# Shaping a minibinder against a phage head-tail connector protein

The target is a phage gp6-like head-tail connector protein, or possibly one domain of it: MVDLLADLKKRMHIFHNSEDDNLQRILNESQAYVKDKTGFDESNERAKTLVLERARYAYNDSLEFFEDNFLGELLGLSITQLKGDSEDGET

The starting binder is a 70-residue miniprotein: SPEQAAIAASIAHKRRIIRLLQGNLRLAKAMVDKYRGKNPARYNEFVRLYNEASDYADELIAKVKALEAQ

Here is the predicted structure of the unmutated complex.
């Protein structure tokens, strides 16, 4: 959580704190979206990249293009998660 | 019995995953239809994802049937 805001600001070259509340709100929404679509949180590196990219798209008023551009990654990661989840529940 | 409860929980868990995979199949199929004849790389990407989800769902369905036969 804390590291994500710093990571996002570095990714977007934002060096001030005046938009931190808005950026954190966008990050929270992006974390929920990626968790819902893939089952992973930001501890998974592929999911973390998707969270940061979705937040960047949202900040730049380009969110309508995010899903089309990343649906393949979202589905691939979701299938990977579901295979792992099935194996963990076998006991 | 505790053992029967564990089997029922395993079946319920696998059925939830099957439903989620079927959702992935619908999304992948929509993208296959969207890119058919238009973008071969994207078309092939979603065909691969469709087949992967379909194959795994079939595997889980077989496992559920085996558990139900116990």
């Amino acid at each position: 959580m804390v590291d994500l805001l710093a990571d996002l600001k570095k990714r977007m070259h934002i060096f001030h704190n005046s938009e931190d509340d808005n950026l954190q709100r966008i990050l929270n929404e992006s974390q929920a979206y990626v968790k819902d679509k893939t089952g992973f949180d930001e501890s998974n590196e592929r999911a973390k990249t998707l969270v940061l990219e979705r937040a960047r798209y949202a900040y730049n008023d380009s969110l309508e293009f995010f899903e089309d551009n990343f649906l393949g990654e979202l589905l691939g990661l979701s299938i990977t998660q579901l295979k792992g989840d099935s194996e963990d529940g076998e006991t | 019995s505790p053992e029967q409860a564990a089997i029922a929980a395993s079946i319920a868990h696998k059925r939830r995953i099957i439903r989620l995979l079927q959702g992935n199949l619908r999304l992948a199929k929509a993208m296959v239809d969207k890119y058919r004849g238009k973008n071969p790389a994207r078309y092939n990407e979603f065909v691969r994802l469709y087949n992967e989800a379909s194959d795994y769902a079939d595997e889980l369905i077989a496992k559920v049937k085996a558990l139900e036969a116990q």

The site runs along a helical stretch of the target, from D68 to S86, and continues into the loop that holds E90. The binder lays two helices against it. From helix 1, I17, L20 and L21 gather around target L82, N24 and L27 meet target L75, and M31 meets target L71. From helix 2, F46 and L49 cover target G72 and L75, while A53 rests on target I79. Polar contacts include binder K34 and R42 with target D68, binder E52 with target K83, and binder Y56 with target S86.

Every structure and every change in binding here comes from computer modelling, and none is measured. Each round makes one or more replacements in the reference, meaning the best design so far, which is initially the starting binder.

## Around target L71 and L75

Round 1 replaces A with V at position 28. In this variant, predicted recognition of the target is poorer than in the reference. Binder A28, on helix 1, only grazes target L75, whereas valine packs against it. Helix 2 loses contacts, however: binder F46 leaves target L75, L49 leaves target G72, and E52 stops packing on target K83. The local gain may come at the expense of the neighbouring helix, and the replacement is dropped.

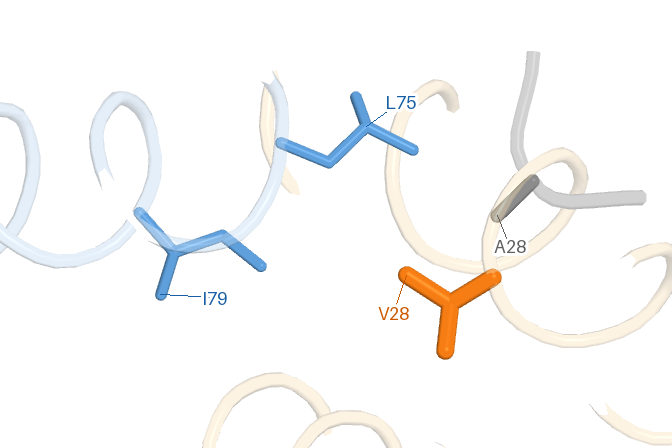
A to V at position 28 beside target L75 and I79, with the old side chain in gray, the new one in orange and target residues in blue. These views use one predicted model apiece and draw its polar contacts as dashes; the text counts only contacts that most of the models share.

Round 2 changes L to F at position 27 and E to F at position 45. Here the pair sharply lowers predicted binding. In the reference, binder L27 lies against target L75, and E45 on helix 2 brushes target G72 and E73. The variant has no reliable modelled pose, so its contacts cannot be read. Rigid aromatic rings may be hard to accommodate here, but neither can be blamed individually, and neither is kept.

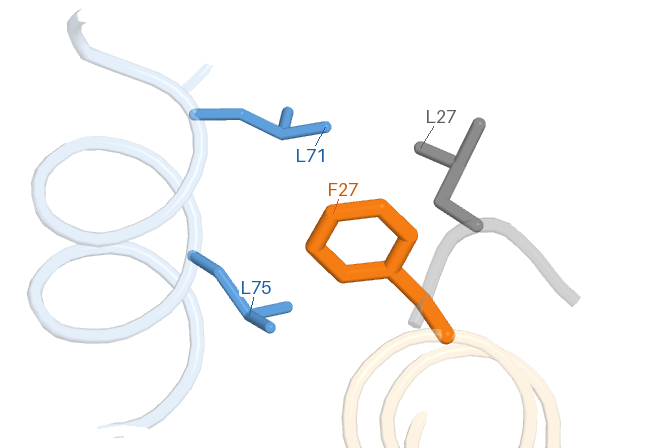
L to F at position 27, with target L71 and L75.

Round 3 changes M to I at position 31. Relative to the reference, this leaves the predicted association about the same. Binder M31 rests on target L71, and isoleucine holds that contact while adding target E67. The pose shifts, bringing binder H13, L27 and A28 against target D85, E67 and L71, respectively, while binder I17, L21 and F46 lose their packing on target D85, L82 and G72. The gains and losses seem to cancel, and M31 stays.

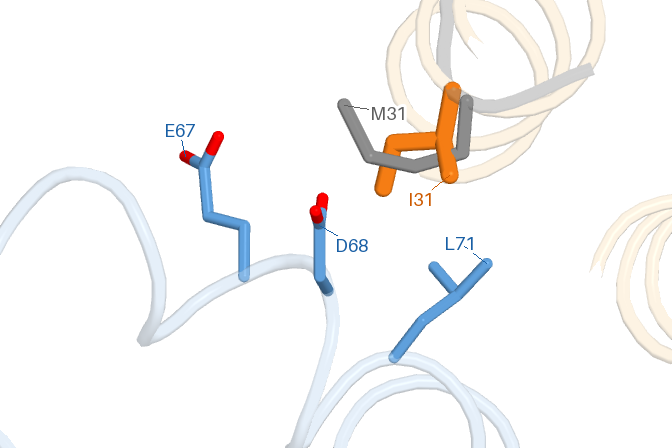
M to I at position 31 near target E67, D68 and L71, with the old binder laid onto the new pose.

## Along the helix toward target L82

Round 4 changes N to Y at position 24 and E to L at position 52. In this variant, predicted recognition is far poorer than in the reference. Binder N24 packs on target L75 and hydrogen-bonds to S78; tyrosine spreads across target L75, S78 and L82 but lacks that bond. On helix 2, leucine keeps the contact of E52 with target I79 but gives up both the packing and the salt bridge with target K83. Binder I17 also loses target D85. The added hydrophobic surface may not repay the lost polar pairings, though the two effects cannot be separated. Both replacements are discarded.

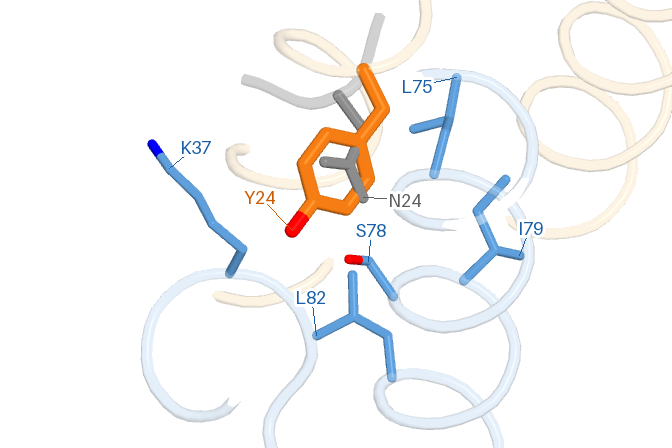
N to Y at position 24, with target residues including L75, S78, I79 and L82.

Round 5 changes L to Y at position 21 and R to K at position 42. Here the replacements greatly reduce expected binding. Binder L21 normally sits against target L82, and R42 donates a hydrogen bond to the backbone of target D68. No dependable pose emerges for the variant. Tyrosine might crowd the leucine contact, or lysine might fail to reproduce the reach and bonding geometry of arginine. The reference stands.

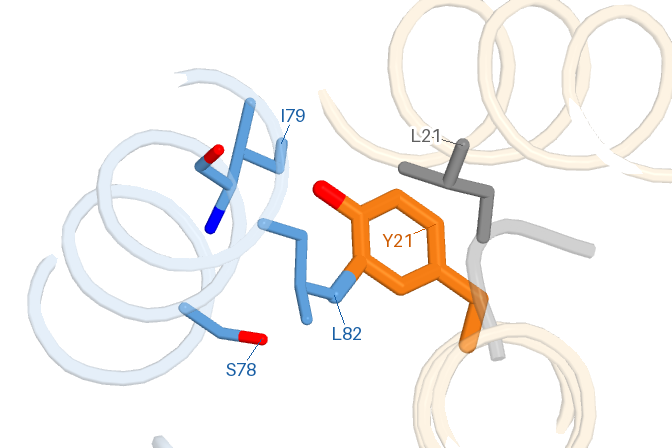
L to Y at position 21, with target S78, I79 and L82.

Round 6 changes K to N at position 14 and A to Q at position 28. Relative to the reference, these greatly weaken the predicted association. Binder K14 and A28 only skim target E90 and L75, respectively, and the variant cannot be placed with confidence, so contacts explain little. Possible costs are a polar amide beside target L75 and the loss of a positive charge near the acidic loop. Neither replacement is carried forward.

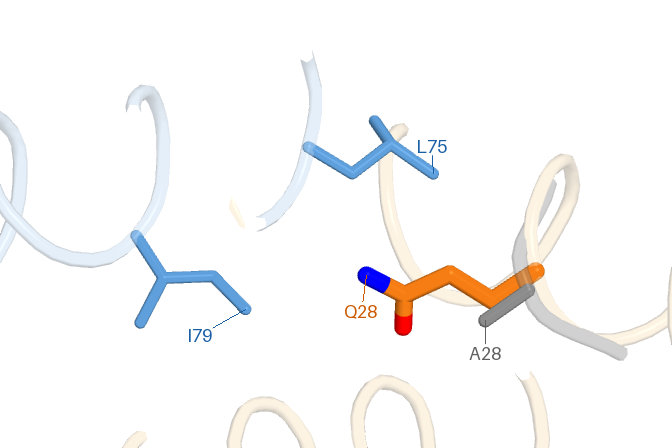
A to Q at position 28, with target L75 and I79.

Round 7 changes I to F at position 17 and L to K at position 49. In this variant, recognition is predicted to be much poorer than in the reference. Binder I17 nestles against target L82, D85 and S86, while L49 covers target G72 and L75. The new pose is uncertain. A larger ring may not fit the first site, and burying a charge at the second would probably be costly. Both original residues stay.

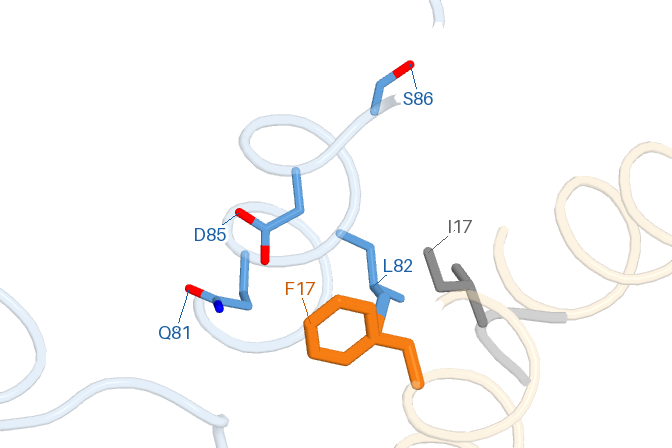
I to F at position 17, with target Q81, L82, D85 and S86.

## The face formed by target L75 and I79

Round 8 changes P to E at position 2 and L to I at position 27. Here the pair raises predicted binding. Position 2, at the start of binder helix 1, makes no lasting target contact with either residue. Binder L27 packs on target L75, whereas isoleucine, which branches closer to the backbone, engages both L71 and L75. That broader hydrophobic contact is a plausible explanation, although an indirect effect of E2 cannot be excluded. Both replacements enter the reference.

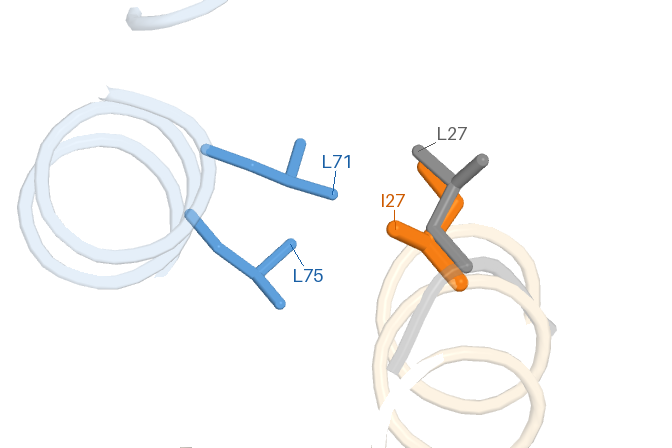
L to I at position 27, with target L71 and L75.

Round 9 changes N to I at position 24 and A to L at position 28. Relative to the reference, these strengthen the predicted association. Binder I24 gives up the hydrogen bond to target S78, keeps L75 and adds I79. Binder L28 packs on target L75, which alanine scarcely reaches. Meanwhile, binder I27 loses its packing on target L71, and F46 on target L75.

Positions 24 and 28 lie about one helical turn apart, so together they may form a continuous nonpolar surface that suits the target's leucine and isoleucine. Leucine also branches farther from the backbone than the valine of round 1, but with position 24 changing too, neither replacement earns the credit alone. Both are carried forward.

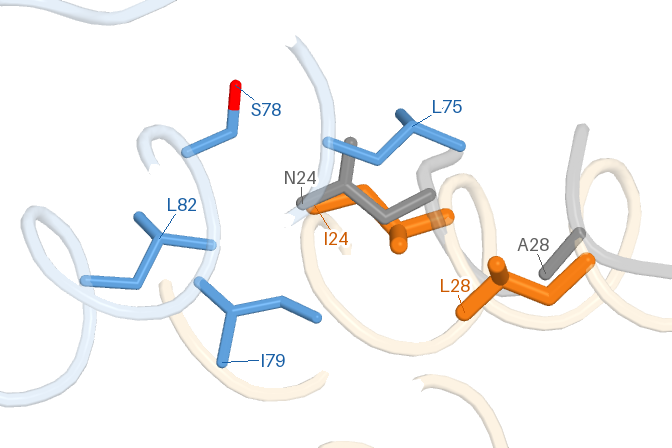
N to I at position 24 and A to L at position 28, with target L75, S78, I79 and L82.

Round 10 changes L to I at position 28 and A to E at position 53. In this variant, predicted recognition falls far below that of the reference. Binder L28 rests on target L75 and A53 on target I79, but the variant yields no trustworthy pose. Glutamate would put a charge against a hydrophobic side chain. Isoleucine shares the early branching of valine, which may suit position 28 poorly. Either could be responsible, and both are set aside.

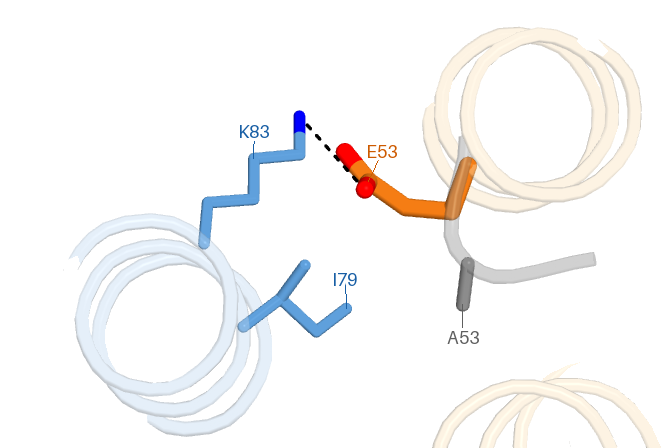
A to E at position 53, with target I79 and K83.

## Near target S86 and the acidic loop

Round 11 changes A to E at position 5 and K to H at position 14. Here predicted binding holds roughly steady. Binder position 5 has no stable target contact before or after. In the current reference, binder K14 packs against target E90 and forms a salt bridge with it, while histidine only brushes target S86 and E90. The bridge appears to contribute little, unless E5 compensates for its loss. The reference is unchanged.

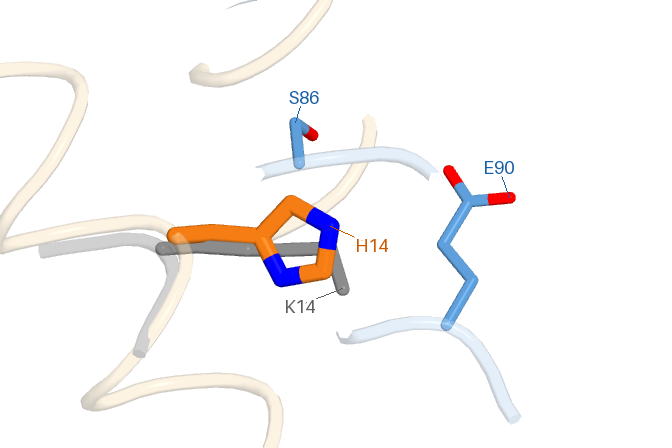
K to H at position 14, with target S86 and E90.

Round 12 changes K to H at position 14 alone. Relative to the reference, this does not appreciably alter the predicted association. Again the salt bridge to target E90 gives way to glancing contact with S86 and E90, so no compensation from binder E5 is needed. An ion pair with a loop residue may be worth little because water competes for both charges. K14 remains.

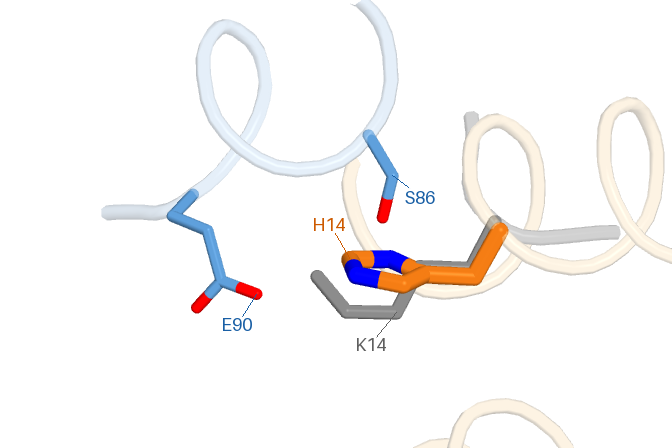
K to H at position 14 as a single replacement, with target S86 and E90.

Round 13 changes Y to A at position 56. In this variant, predicted recognition is improved over the reference. Binder Y56, on helix 2, packs on target K83 and S86 and hydrogen-bonds to S86, while alanine retains only the packing on K83. The contacts alone do not explain the gain. Perhaps removing the ring lets the helices settle together more easily, or the helix-favouring alanine steadies the binder. A56 joins the reference.

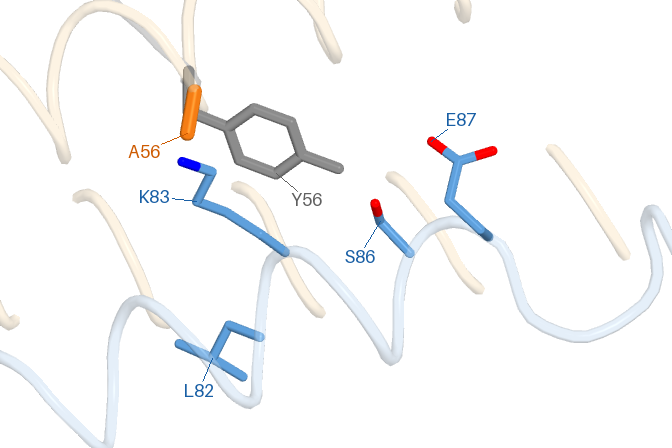
Y to A at position 56, with target L82, K83, S86 and E87.

## Helix 2 away from the contact surface

Round 14 changes A to V at position 57. Here the replacement keeps expected binding about level. Neither side chain makes a persistent target contact. Binder L21 gains packing on target I79, apparently to no net benefit, and A57 is retained.

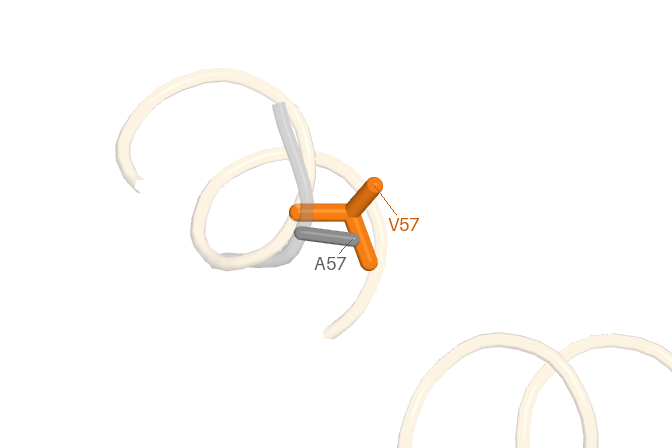
A to V at position 57, with no target residue close enough to be drawn.

Round 15 changes A to G at position 41. Relative to the reference, the predicted association is essentially unchanged. This helix 2 position has no steady contact with the target in either form. Glycine often loosens a helix, but any such cost is not evident here. A41 stays.

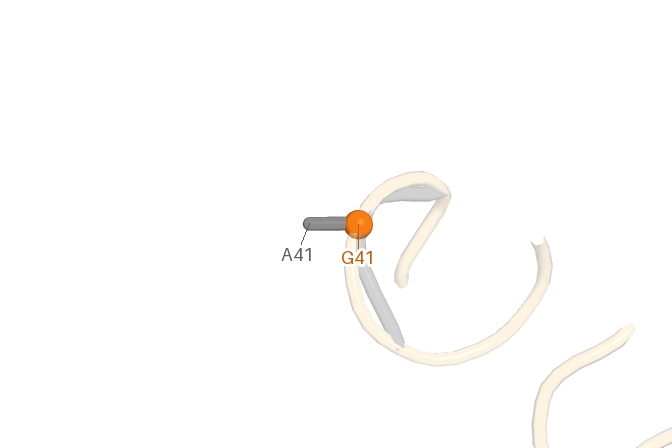
A to G at position 41, with no target residue near enough to be shown.

## The loop edge and the central patch

Round 16 changes K to R at position 14 and L to I at position 60. In this variant, predicted recognition is about equal to that of the reference. Binder R14 preserves the salt bridge with target E90 and adds a hydrogen bond to the backbone of target S86. On helix 2, isoleucine packs on target S86 just as L60 does. The extra bond brings no evident advantage, consistent with a tolerant edge, and neither replacement is adopted.

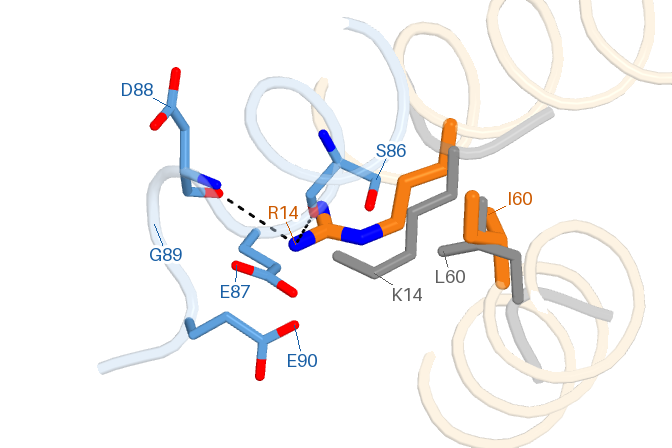
K to R at position 14 and L to I at position 60, with the target stretch from S86 to E90.

Round 17 changes I to G at position 24 and I to V at position 27. Here the pair steeply lowers predicted binding. Binder I24 spans target L75 and I79, while I27 now only grazes target L71 and L75. The variant has no well-defined pose. Glycine removes a central side chain and may weaken helix 1, making it the likelier cause, though valine is not tested alone. The reference keeps both isoleucines.

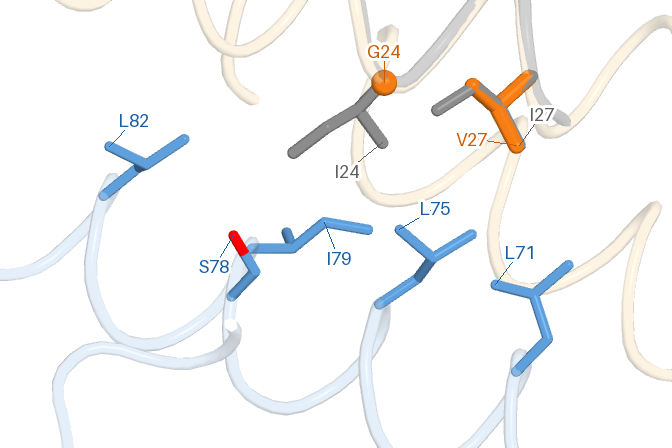
I to G at position 24 and I to V at position 27 near target L71, L75, S78, I79 and L82, with the variant laid onto the earlier design's pose.

## What this target asks of a binder

The best design overall is the reference established in round 13: SEEQAAIAASIAHKRRIIRLLQGILRILKAMVDKYRGKNPARYNEFVRLYNEASDAADELIAKVKALEAQ

It carries P to E at position 2, N to I at 24, L to I at 27, A to L at 28 and Y to A at 56. Its interface is modelled with confidence, and it is predicted to bind far better than the starting binder.

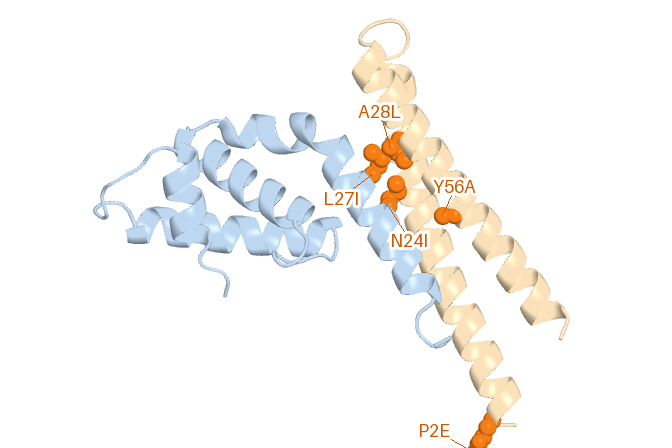
The whole final complex, with the target in pale blue, the binder in pale orange and side chains that differ from the start as orange spheres.

The predictions favor a closely fitted, largely aliphatic surface over target L71, L75, I79 and L82. On binder helix 1, I17, L20 and L21 surround target L82, I24 and L28 cover target L75, and M31 meets target L71, where isoleucine does about as well. Isoleucine at 27 accompanies a predicted gain, although its contact ends up light. On helix 2, F46 and L49 lie over target G72, and L49 and the small A53 rest on target I79. At binder position 56, alanine is favored over tyrosine.

Polar contacts frame this surface. Binder H13 bonds to target D85, R42 to the backbone of target D68, and E52 pairs with target K83, though none is tested in isolation. Binder position 14 tolerates lysine, histidine or arginine, and the replacements tried at 5, 41, 57 and 60 make little predicted difference.

The predictions argue against valine at binder position 28. Because the other setbacks come from paired replacements, they give more tentative warnings: avoid aromatic rings at 17, 21, 24, 27 and 45, charges at 49 and 53, glutamine or isoleucine at 28, and glycine at 24. Overall, the modelling favors medium-sized nonpolar side chains along the target's hydrophobic stripe and little bulk opposite target K83 at binder position 56.